# Redesigning a Minibinder Against the Cucumber Mosaic Virus 1a Helicase Domain

The target is the helicase C-terminal domain of replication protein 1a from Cucumber mosaic virus.

Target sequence: DTTFRSPQDVVPLVRLMATKALPKGTHSKYTKWVSQSKVKRSVTSRAIASVTLVDLDSSRFYITMTQADKASLISRAKEMNLPKTFWNERIKTVHESQGISEDHVTLVRLKSTKCDLFKQFSYCLVALTRHKVTFRYEYCGVLNGDLIAECVARA

Starting binder sequence: GESEEEREEREMFLNLIREDIREMREFLRRNRLSREQRRQVEELIREAERILREVERDRNIKESQYRFAILYLITYGFFRAFEEENQ

Predicted structure:
């Protein structure tokens, strides 16, 4: 289906950023309408102990906020003997993913909590809008101030 | 003085706004809309274009992010209403 991309999944993020920008009542009318949609939730999350537990699957597109996490994920793909086309084409940073749309996207966060990109609206919205069908967030450690985690918890 | 991190976030945001404008224009092209519906989508496009220009001028990006977030919700609501009416 080619309607507006997965807005249901971004509603909590948008609410978080916009809750006091409009006269009361205006945005809640539209957000209530989105919440009452029969579109199923497409966003899930899972805490993982290490990169070896990331479930690398050729049907999914993988994004990371940083080049360091991208490099770690590529190294993991090589250890699994996945094809060169997999790591070249299907593992990107969020910045590199702009303009890309895929059915199944996994955001991977391997380093804990000093990455300010997880606090930045624009990076998080780009990350949450690459998928057409499912989005998974796989992360190591305890997350503080992470807008993606807040979106998943509220969904 | 804008840091490199701030510049990168602004570029990401600009691209996101541009994507939204493209999607709204494609919506106008592929659908038969009433005069009122067309006017409403054209107003959403004009607002998105205004936000884009403000971001390009190094204005407070945080306020533009809030404005764009609200615009995104309004746009989504319009498209959902259109789909339900025309299914």

Every structure and every outcome below comes from a structure prediction model; no binding was measured in an assay.

## 1. Leucine 16 to valine, tyrosine 76 to valine

This mutant replaced leucine 16, on the binder's first helix, and tyrosine 76, on its third, with valine. It is computed to bind about as well as the parent sequence, which was kept. Leu16 had packed against target Leu125, and Val16 made only loose contacts there. Tyr76 had covered target Phe4 and Pro7, whereas Val76 moved onto target Val11 as the pose shifted. Both valines are still nonpolar, which may be why so little was lost overall.

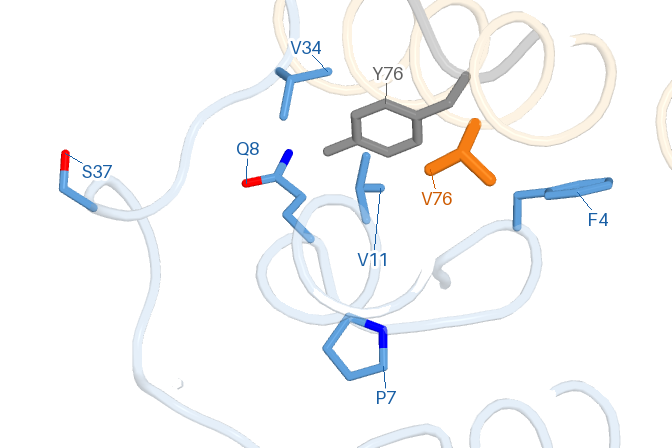
Tyrosine 76 to valine, with target residues including Phe4, Pro7 and Val11; the old side chain is gray, the new one orange and the target blue. The close-ups each come from a single predicted structure, whose polar contacts are dashed; the text follows the consensus of the predictions, so the two can differ.

## 2. Glutamate 63 to aspartate, isoleucine 74 to arginine

Both replacements lie on the third helix, and the mutant is a better predicted binder than its parent. Both were carried forward. Residue 63 had no steady contact with the target before or after. Ile74 had packed on target Tyr30, and Arg74 did the same. An arginine can lay its long chain along an aromatic ring while keeping its charge in water, which may suit this exposed edge, but the contacts alone do not account for the gain.

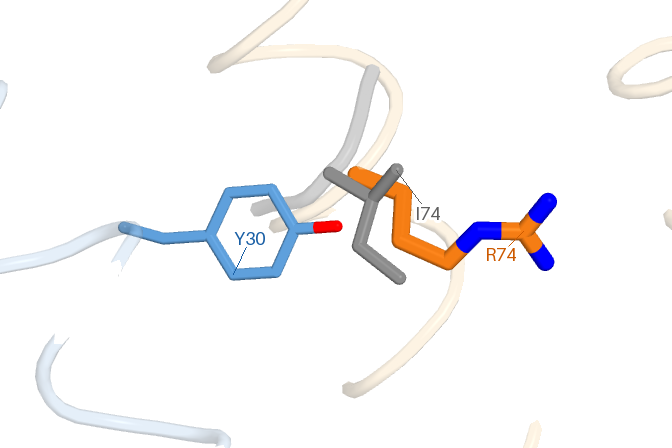
Isoleucine 74 to arginine, beside target Tyr30.

## 3. Phenylalanine 13 to tryptophan, leucine 16 to alanine

With these two first-helix replacements, the mutant is far less likely to bind, by the model, and the parent sequence stood. Phe13 had only grazed target Ser122, while Leu16 packed on target Leu125 and Val126. The model found no placement for the mutant that could be trusted, so its new contacts cannot be read. Alanine is probably too small to fill the space leucine occupied, although the tryptophan may share the blame.

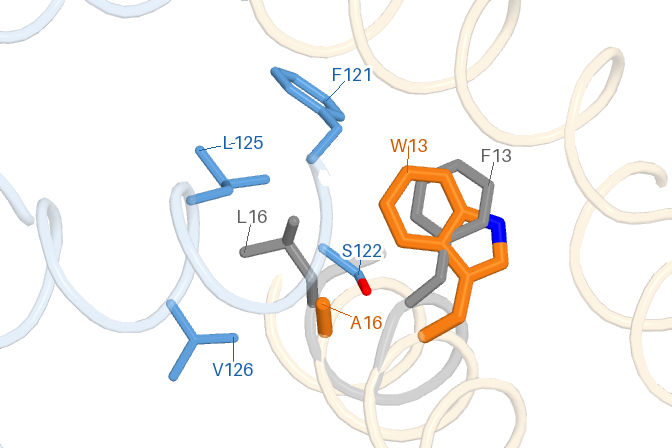
Leucine 16 to alanine and phenylalanine 13 to tryptophan, with target Phe121, Ser122, Leu125 and Val126.

## 4. Arginine 74 to phenylalanine, glutamate 83 to leucine

Here two charged residues of the third helix became greasy ones. The mutant is a poorer predicted binder, and neither replacement was kept. In the parent sequence, Arg74 lay on target Tyr30 and Glu83 rested against target Phe4. Again, the predicted complex was too uncertain to show where the new side chains go. One plausible reading is that losing two charges left the helix surface too greasy to favor a single placement.

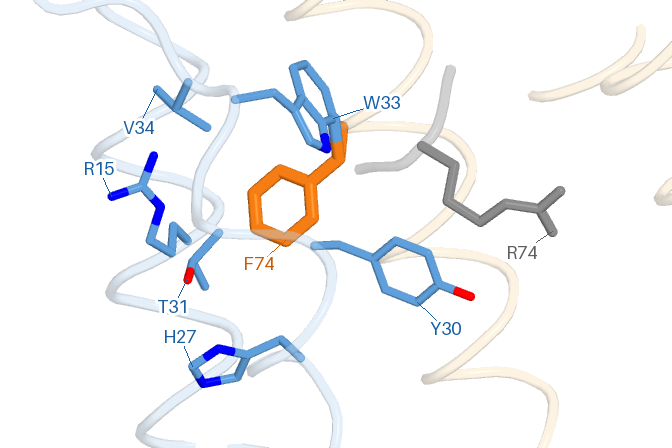
Arginine 74 to phenylalanine, with target residues including Arg15, Tyr30 and Trp33.

## 5. Glutamate 23 to asparagine, asparagine 31 to valine

The first replacement is near the end of helix one, the second in the loop that follows. Predicted binding was essentially unchanged, so the parent sequence remained. Glu23 had formed a salt bridge with target Arg5; Asn23 gave that up and packed on target Phe4 instead. Residue 31 had no steady contact in either version. The new packing may have offset the lost charge pairing.

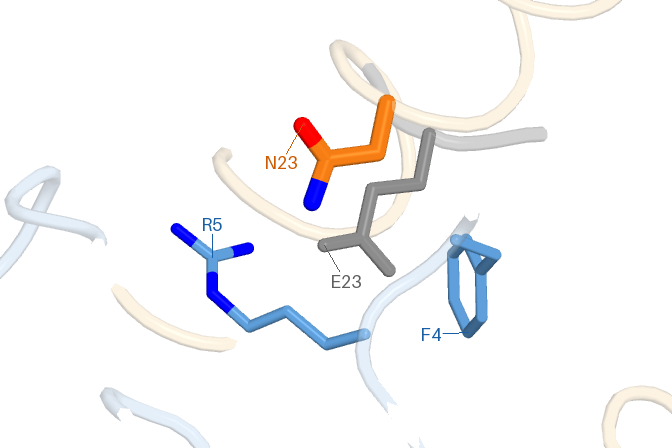
Glutamate 23 to asparagine, with target Phe4 and Arg5.

## 6. Glutamate 9 to proline, glutamate 19 to leucine

Both replacements fall on the first helix, and the mutant is computed to be unfavorable relative to the parent sequence, which was retained. Residue 9 exchanged packing on target Gln120 for packing on target Tyr123. Glu19 had held target Arg130 in a salt bridge, while Leu19 only brushed target Gln98 and Gly99. The pose also shifted. Leucine has no charge to offer an arginine, a likely part of the loss, though the proline was never tested separately.

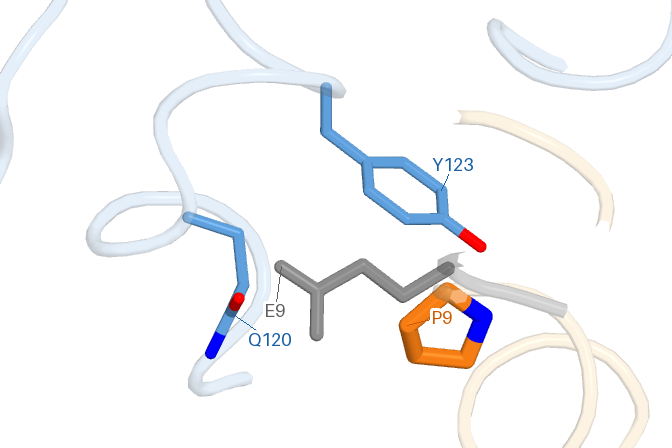
Glutamate 9 to proline, with target Gln120 and Tyr123.

## 7. Tyrosine 72 to phenylalanine, leucine 73 to glutamate

These neighbors sit mid-way along the third helix. By the model, the mutant is more likely to bind, and both replacements were carried forward. Tyr72 had packed on target Arg5, Val10 and Val14; Phe72 settled against Phe4, Val11, Val14 and Thr129. Leu73 had rested on target Val14 and Tyr30, whereas Glu73 packed on Val11 and formed a salt bridge with Arg15. Without a hydroxyl, phenylalanine may be better suited to this mostly nonpolar patch, but the pose moved and the two effects cannot be separated.

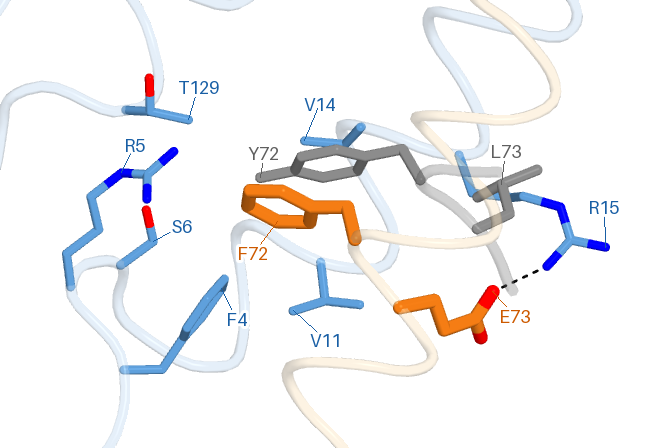
Tyrosine 72 to phenylalanine and leucine 73 to glutamate, with target residues including Phe4, Val11, Val14 and Arg15.

## 8. Methionine 12 to leucine, alanine 69 to tyrosine

One replacement is on the first helix and one on the third. The mutant is computed to be favorable against its parent, and both changes were kept. Leu12 stayed in nearly the same pocket as Met12, against target His95, Gln98, Ser122, Tyr123 and Val126, with a hydrogen bond from its own backbone to Gln98. Ala69 had made only light contact, whereas Tyr69 packed on target Val14, Arg15, Ala18 and Phe121. The larger aromatic side chain probably helps by covering more of that surface.

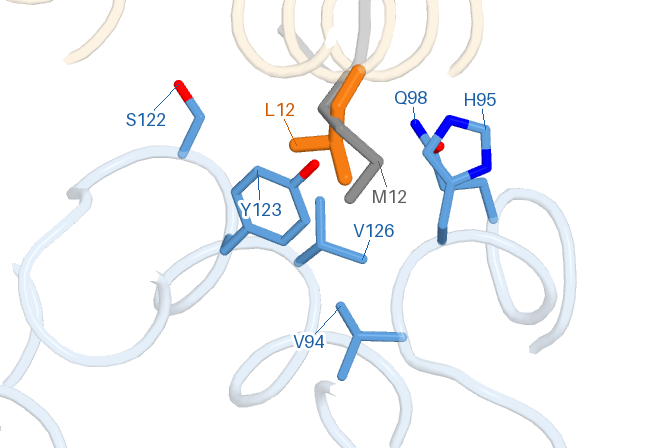
Methionine 12 to leucine, with target residues including His95, Gln98, Tyr123 and Val126.

## 9. Glutamate 73 to proline, glutamate 83 to lysine

Both replacements are on the third helix. This mutant is a far poorer predicted binder, and the parent sequence was unchanged. Glu73 had been paired with target Arg15, while Glu83 had no steady partner. The model gave no dependable position for the altered complex. Proline tends to break or bend a helix, a likely problem in the middle of one that lines the interface.

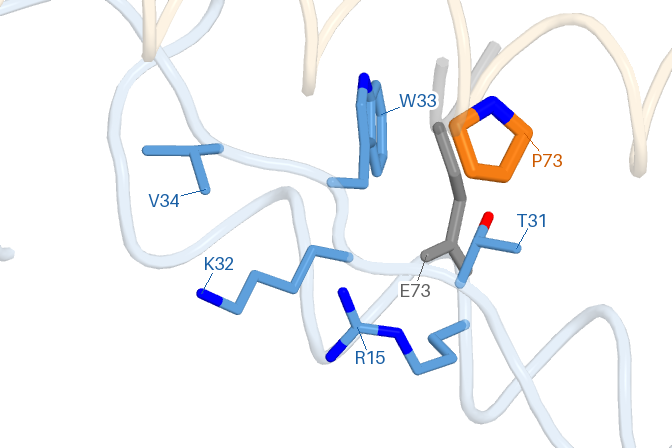
Glutamate 73 to proline, with target residues including Arg15, Thr31 and Trp33.

## 10. Glutamate 8 to arginine, glutamate 85 to glutamine

The first replacement is early in helix one, the second near the end of helix three. The model ranks this mutant level with the parent sequence, which stayed in place. Glu8 had only skimmed target Tyr123; Arg8 did little more, touching His95 and Tyr123 lightly. Residue 85 had no steady contact either way. Neither position seems to carry much of the interface, so even a reversed charge at residue 8 was tolerated.

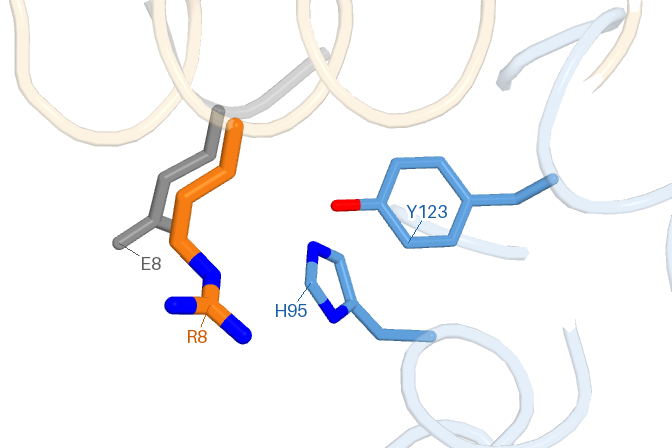
Glutamate 8 to arginine, with target His95 and Tyr123.

## 11. Tyrosine 69 to leucine, arginine 74 to alanine, phenylalanine 79 to tryptophan

Three third-helix side chains changed together, giving a mutant less likely to bind, by the model. None was kept. Leu69 still packed on target Val14, Arg15 and Ala18 but lost Phe121. Residue 74 went from no steady contact to a faint one with Tyr30. Phe79 had packed on target Phe4, and Trp79 turned to Gln8. Leucine has no ring to set against Phe121, which may explain part of the drop.

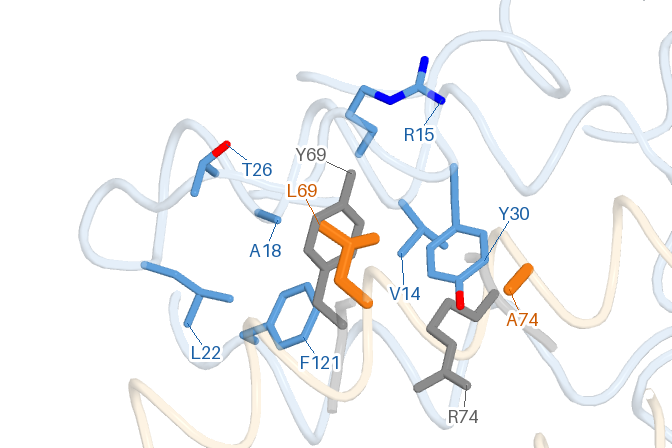
Tyrosine 69 to leucine and arginine 74 to alanine, with target residues including Val14, Arg15, Ala18, Tyr30 and Phe121.

## 12. Asparagine 15 to glutamine, arginine 74 to histidine

With one replacement on each of the two contacting helices, the mutant is computed to be strongly unfavorable, and the parent sequence was kept. Asn15 had lightly touched target Gln98, a contact Gln15 lost. Residue 74 had no steady contact before or after. The pose shifted, but such small local changes do not explain so large a fall.

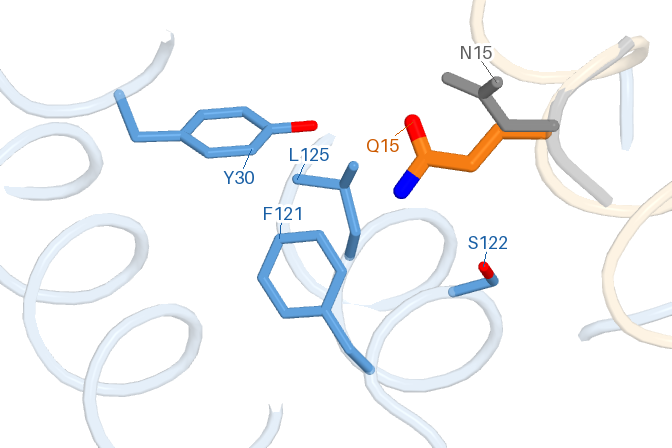
Asparagine 15 to glutamine, the old binder laid onto the new pose, with target Tyr30, Phe121, Ser122 and Leu125.

## 13. Isoleucine 70 to asparagine, glutamate 73 to phenylalanine

These replacements lie close together on the third helix. The mutant is a much poorer predicted binder, so neither went forward. Ile70 had packed on target Tyr30, while Asn70 only grazed Thr26. Phe73 packed on target Val14 and Arg15 but gave up the salt bridge Glu73 had made with Arg15. Polar asparagine is a poor substitute for a greasy side chain against Tyr30, a likely contributor, though the pair was not separated.

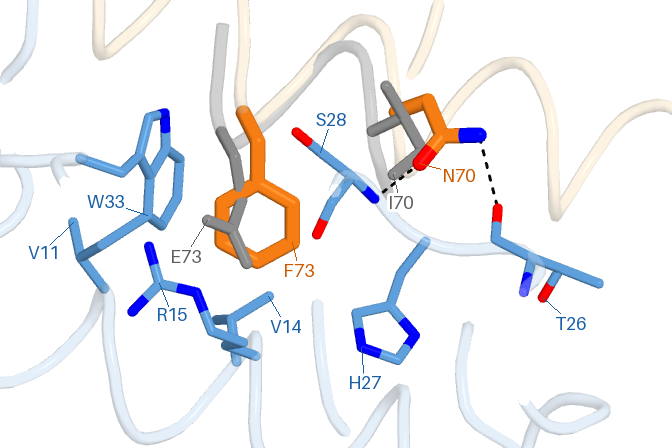
Glutamate 73 to phenylalanine and isoleucine 70 to asparagine, with target residues including Val14, Arg15 and Thr26.

## 14. Glutamate 19 to glutamine, glutamate 23 to tryptophan

Both replacements are on the first helix, and both remove a negative charge. The model scores the mutant as less favorable than the parent sequence, which remained. Glu19 had formed a salt bridge with target Arg130 and a hydrogen bond to the backbone of Gly99; Gln19 merely packed on Gln98. Trp23 gained contacts with target Thr2, Thr3 and Phe4, where Glu23 had hardly touched Phe4. Neutral glutamine cannot replace the charge pairing, and the extra tryptophan contacts apparently did not compensate.

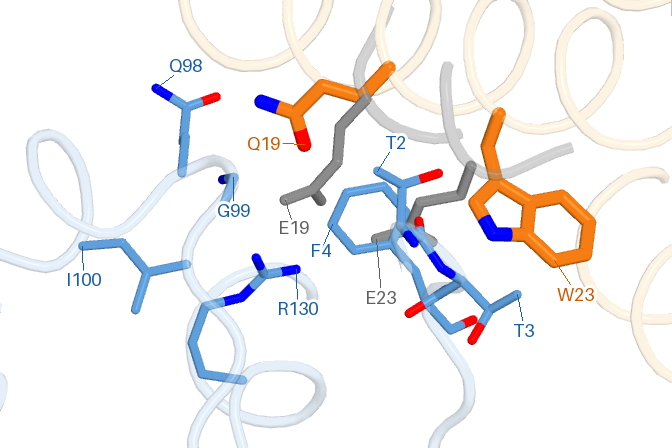
Glutamate 19 to glutamine and glutamate 23 to tryptophan, with target residues including Thr2, Phe4, Gln98, Gly99 and Arg130.

## 15. Leucine 12 to phenylalanine, glutamate 73 to aspartate

This mutant, altered on helices one and three, is far less likely to bind, by the model. The parent sequence was retained. Leu12 had filled its pocket around target His95, Gln98 and Tyr123, but Phe12 held no steady contact at all. Asp73 also lost the salt bridge to target Arg15. The bulkier ring may not fit where leucine and methionine did, and the pose shifted.

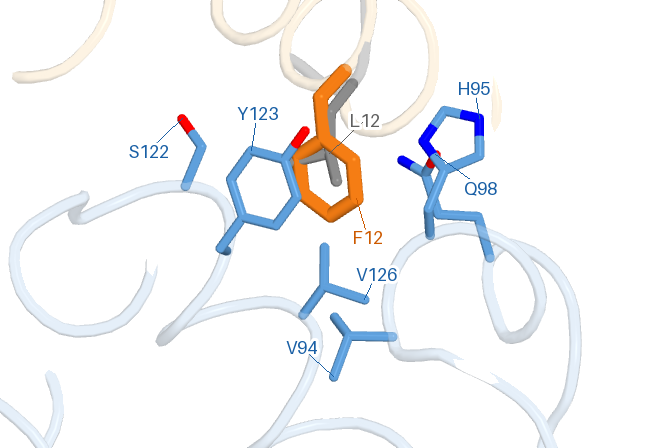
Leucine 12 to phenylalanine, with target residues including His95, Gln98, Tyr123 and Val126.

## 16. Glutamate 23 to arginine, glutamine 65 to histidine

The replacements are on helix one and helix three, and the mutant is computed to be highly unfavorable. Both were dropped. Glu23 had lightly touched target Phe4, while Gln65 packed on Leu22 and hydrogen-bonded to Ser122. No reliable arrangement emerged for the new complex. Arg23 would bring positive charge toward target Arg5, a possible source of repulsion, but losing Gln65 could matter as much.

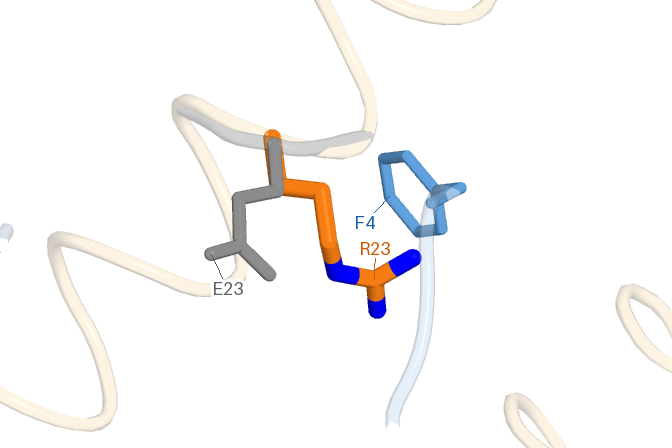
Glutamate 23 to arginine, the variant laid onto the earlier design's pose, with target Phe4.

## 17. Asparagine 15 to leucine, glutamate 83 to tryptophan

Here a polar residue on helix one and a charged one on helix three became greasy. The outcome is a drastically poorer predicted binder, and the parent sequence stood. Asn15 had lightly touched target Gln98; Leu15 grazed Tyr30 and Leu125 instead. Trp83 weakly met target Lys114, where Glu83 had no steady contact. The binder adopted a different pose, perhaps because the added greasy surface favored another placement.

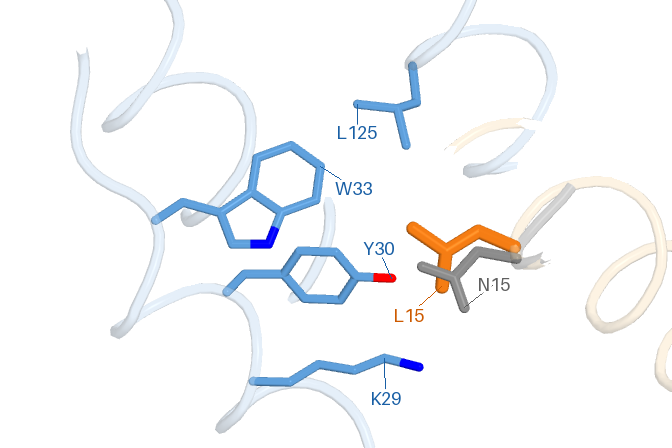
Asparagine 15 to leucine, the old binder laid onto the new pose, with target Lys29, Tyr30, Trp33 and Leu125.

## 18. Glutamate 11 to glutamine, aspartate 58 to serine, glutamate 73 to leucine

These replacements fall on helix one, in a loop and on helix three. The mutant is a better predicted binder than its parent, and all three were carried forward. Gln11 gained a light touch on target His95, and residue 58 stayed clear of the target. Leu73, the starting design's residue at this position, gave up the salt bridge with target Arg15 and packed on Tyr30 and Thr31. That greasy packing may outweigh the lost charge pair, though the other two changes could also contribute.

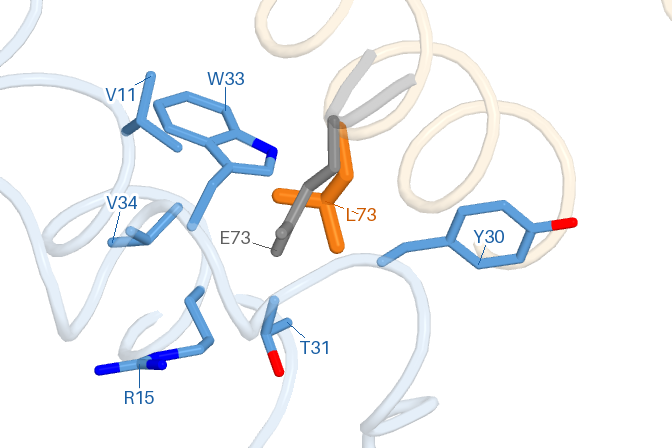
Glutamate 73 to leucine, with target residues including Arg15, Tyr30 and Thr31.

## The best design

The last mutant is the best of the run. It is computed to be far more favorable than the starting design, with a confidently predicted interface.

Final binder sequence: GESEEEREERQLFLNLIREDIREMREFLRRNRLSREQRRQVEELIREAERILREVERSRNIKDSQYRFYILFLRTYGFFRAFEEENQ

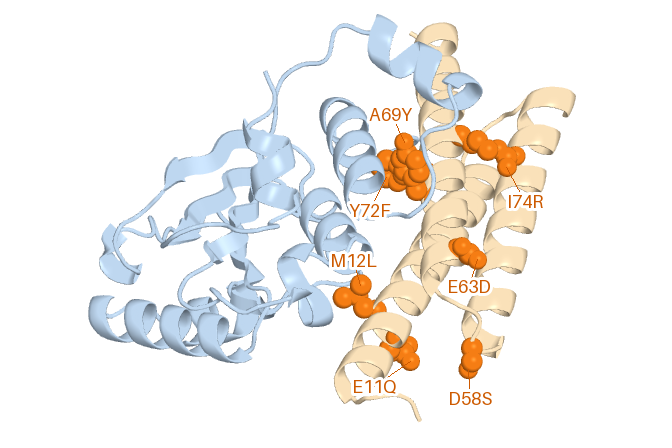
The whole final complex, with the target pale blue, the binder pale orange and the side chains that differ from the start shown as orange spheres.

## What this target wants from a binder

The predictions favor two helices that bring greasy side chains to the target's nonpolar patches, with charge kept for its arginines. On helix one, position 12 wants a medium-sized greasy residue: methionine and leucine served, while phenylalanine lost the pocket. Leucine suits position 16; valine was tolerated, but alanine appeared in a far poorer mutant. Glutamate belongs at 19, facing target Arg5 and Arg130, since both mutants without it ranked worse. Position 23 is more forgiving of asparagine than of tryptophan or arginine.

On helix three, tyrosine at 69, isoleucine at 70 and phenylalanine at 72 cover the patch running from Val11 to Tyr30 and across to Phe121 and Leu125. Leucine at 73 and arginine at 74 lie against Tyr30. Glutamate also worked at 73, so the salt bridge to Arg15 looks optional.

The predictions advise against proline within either helix, changes at asparagine 15, and extra greasy residues at the edges. Most of these lessons come from replacements made together, so they are leads to test one at a time.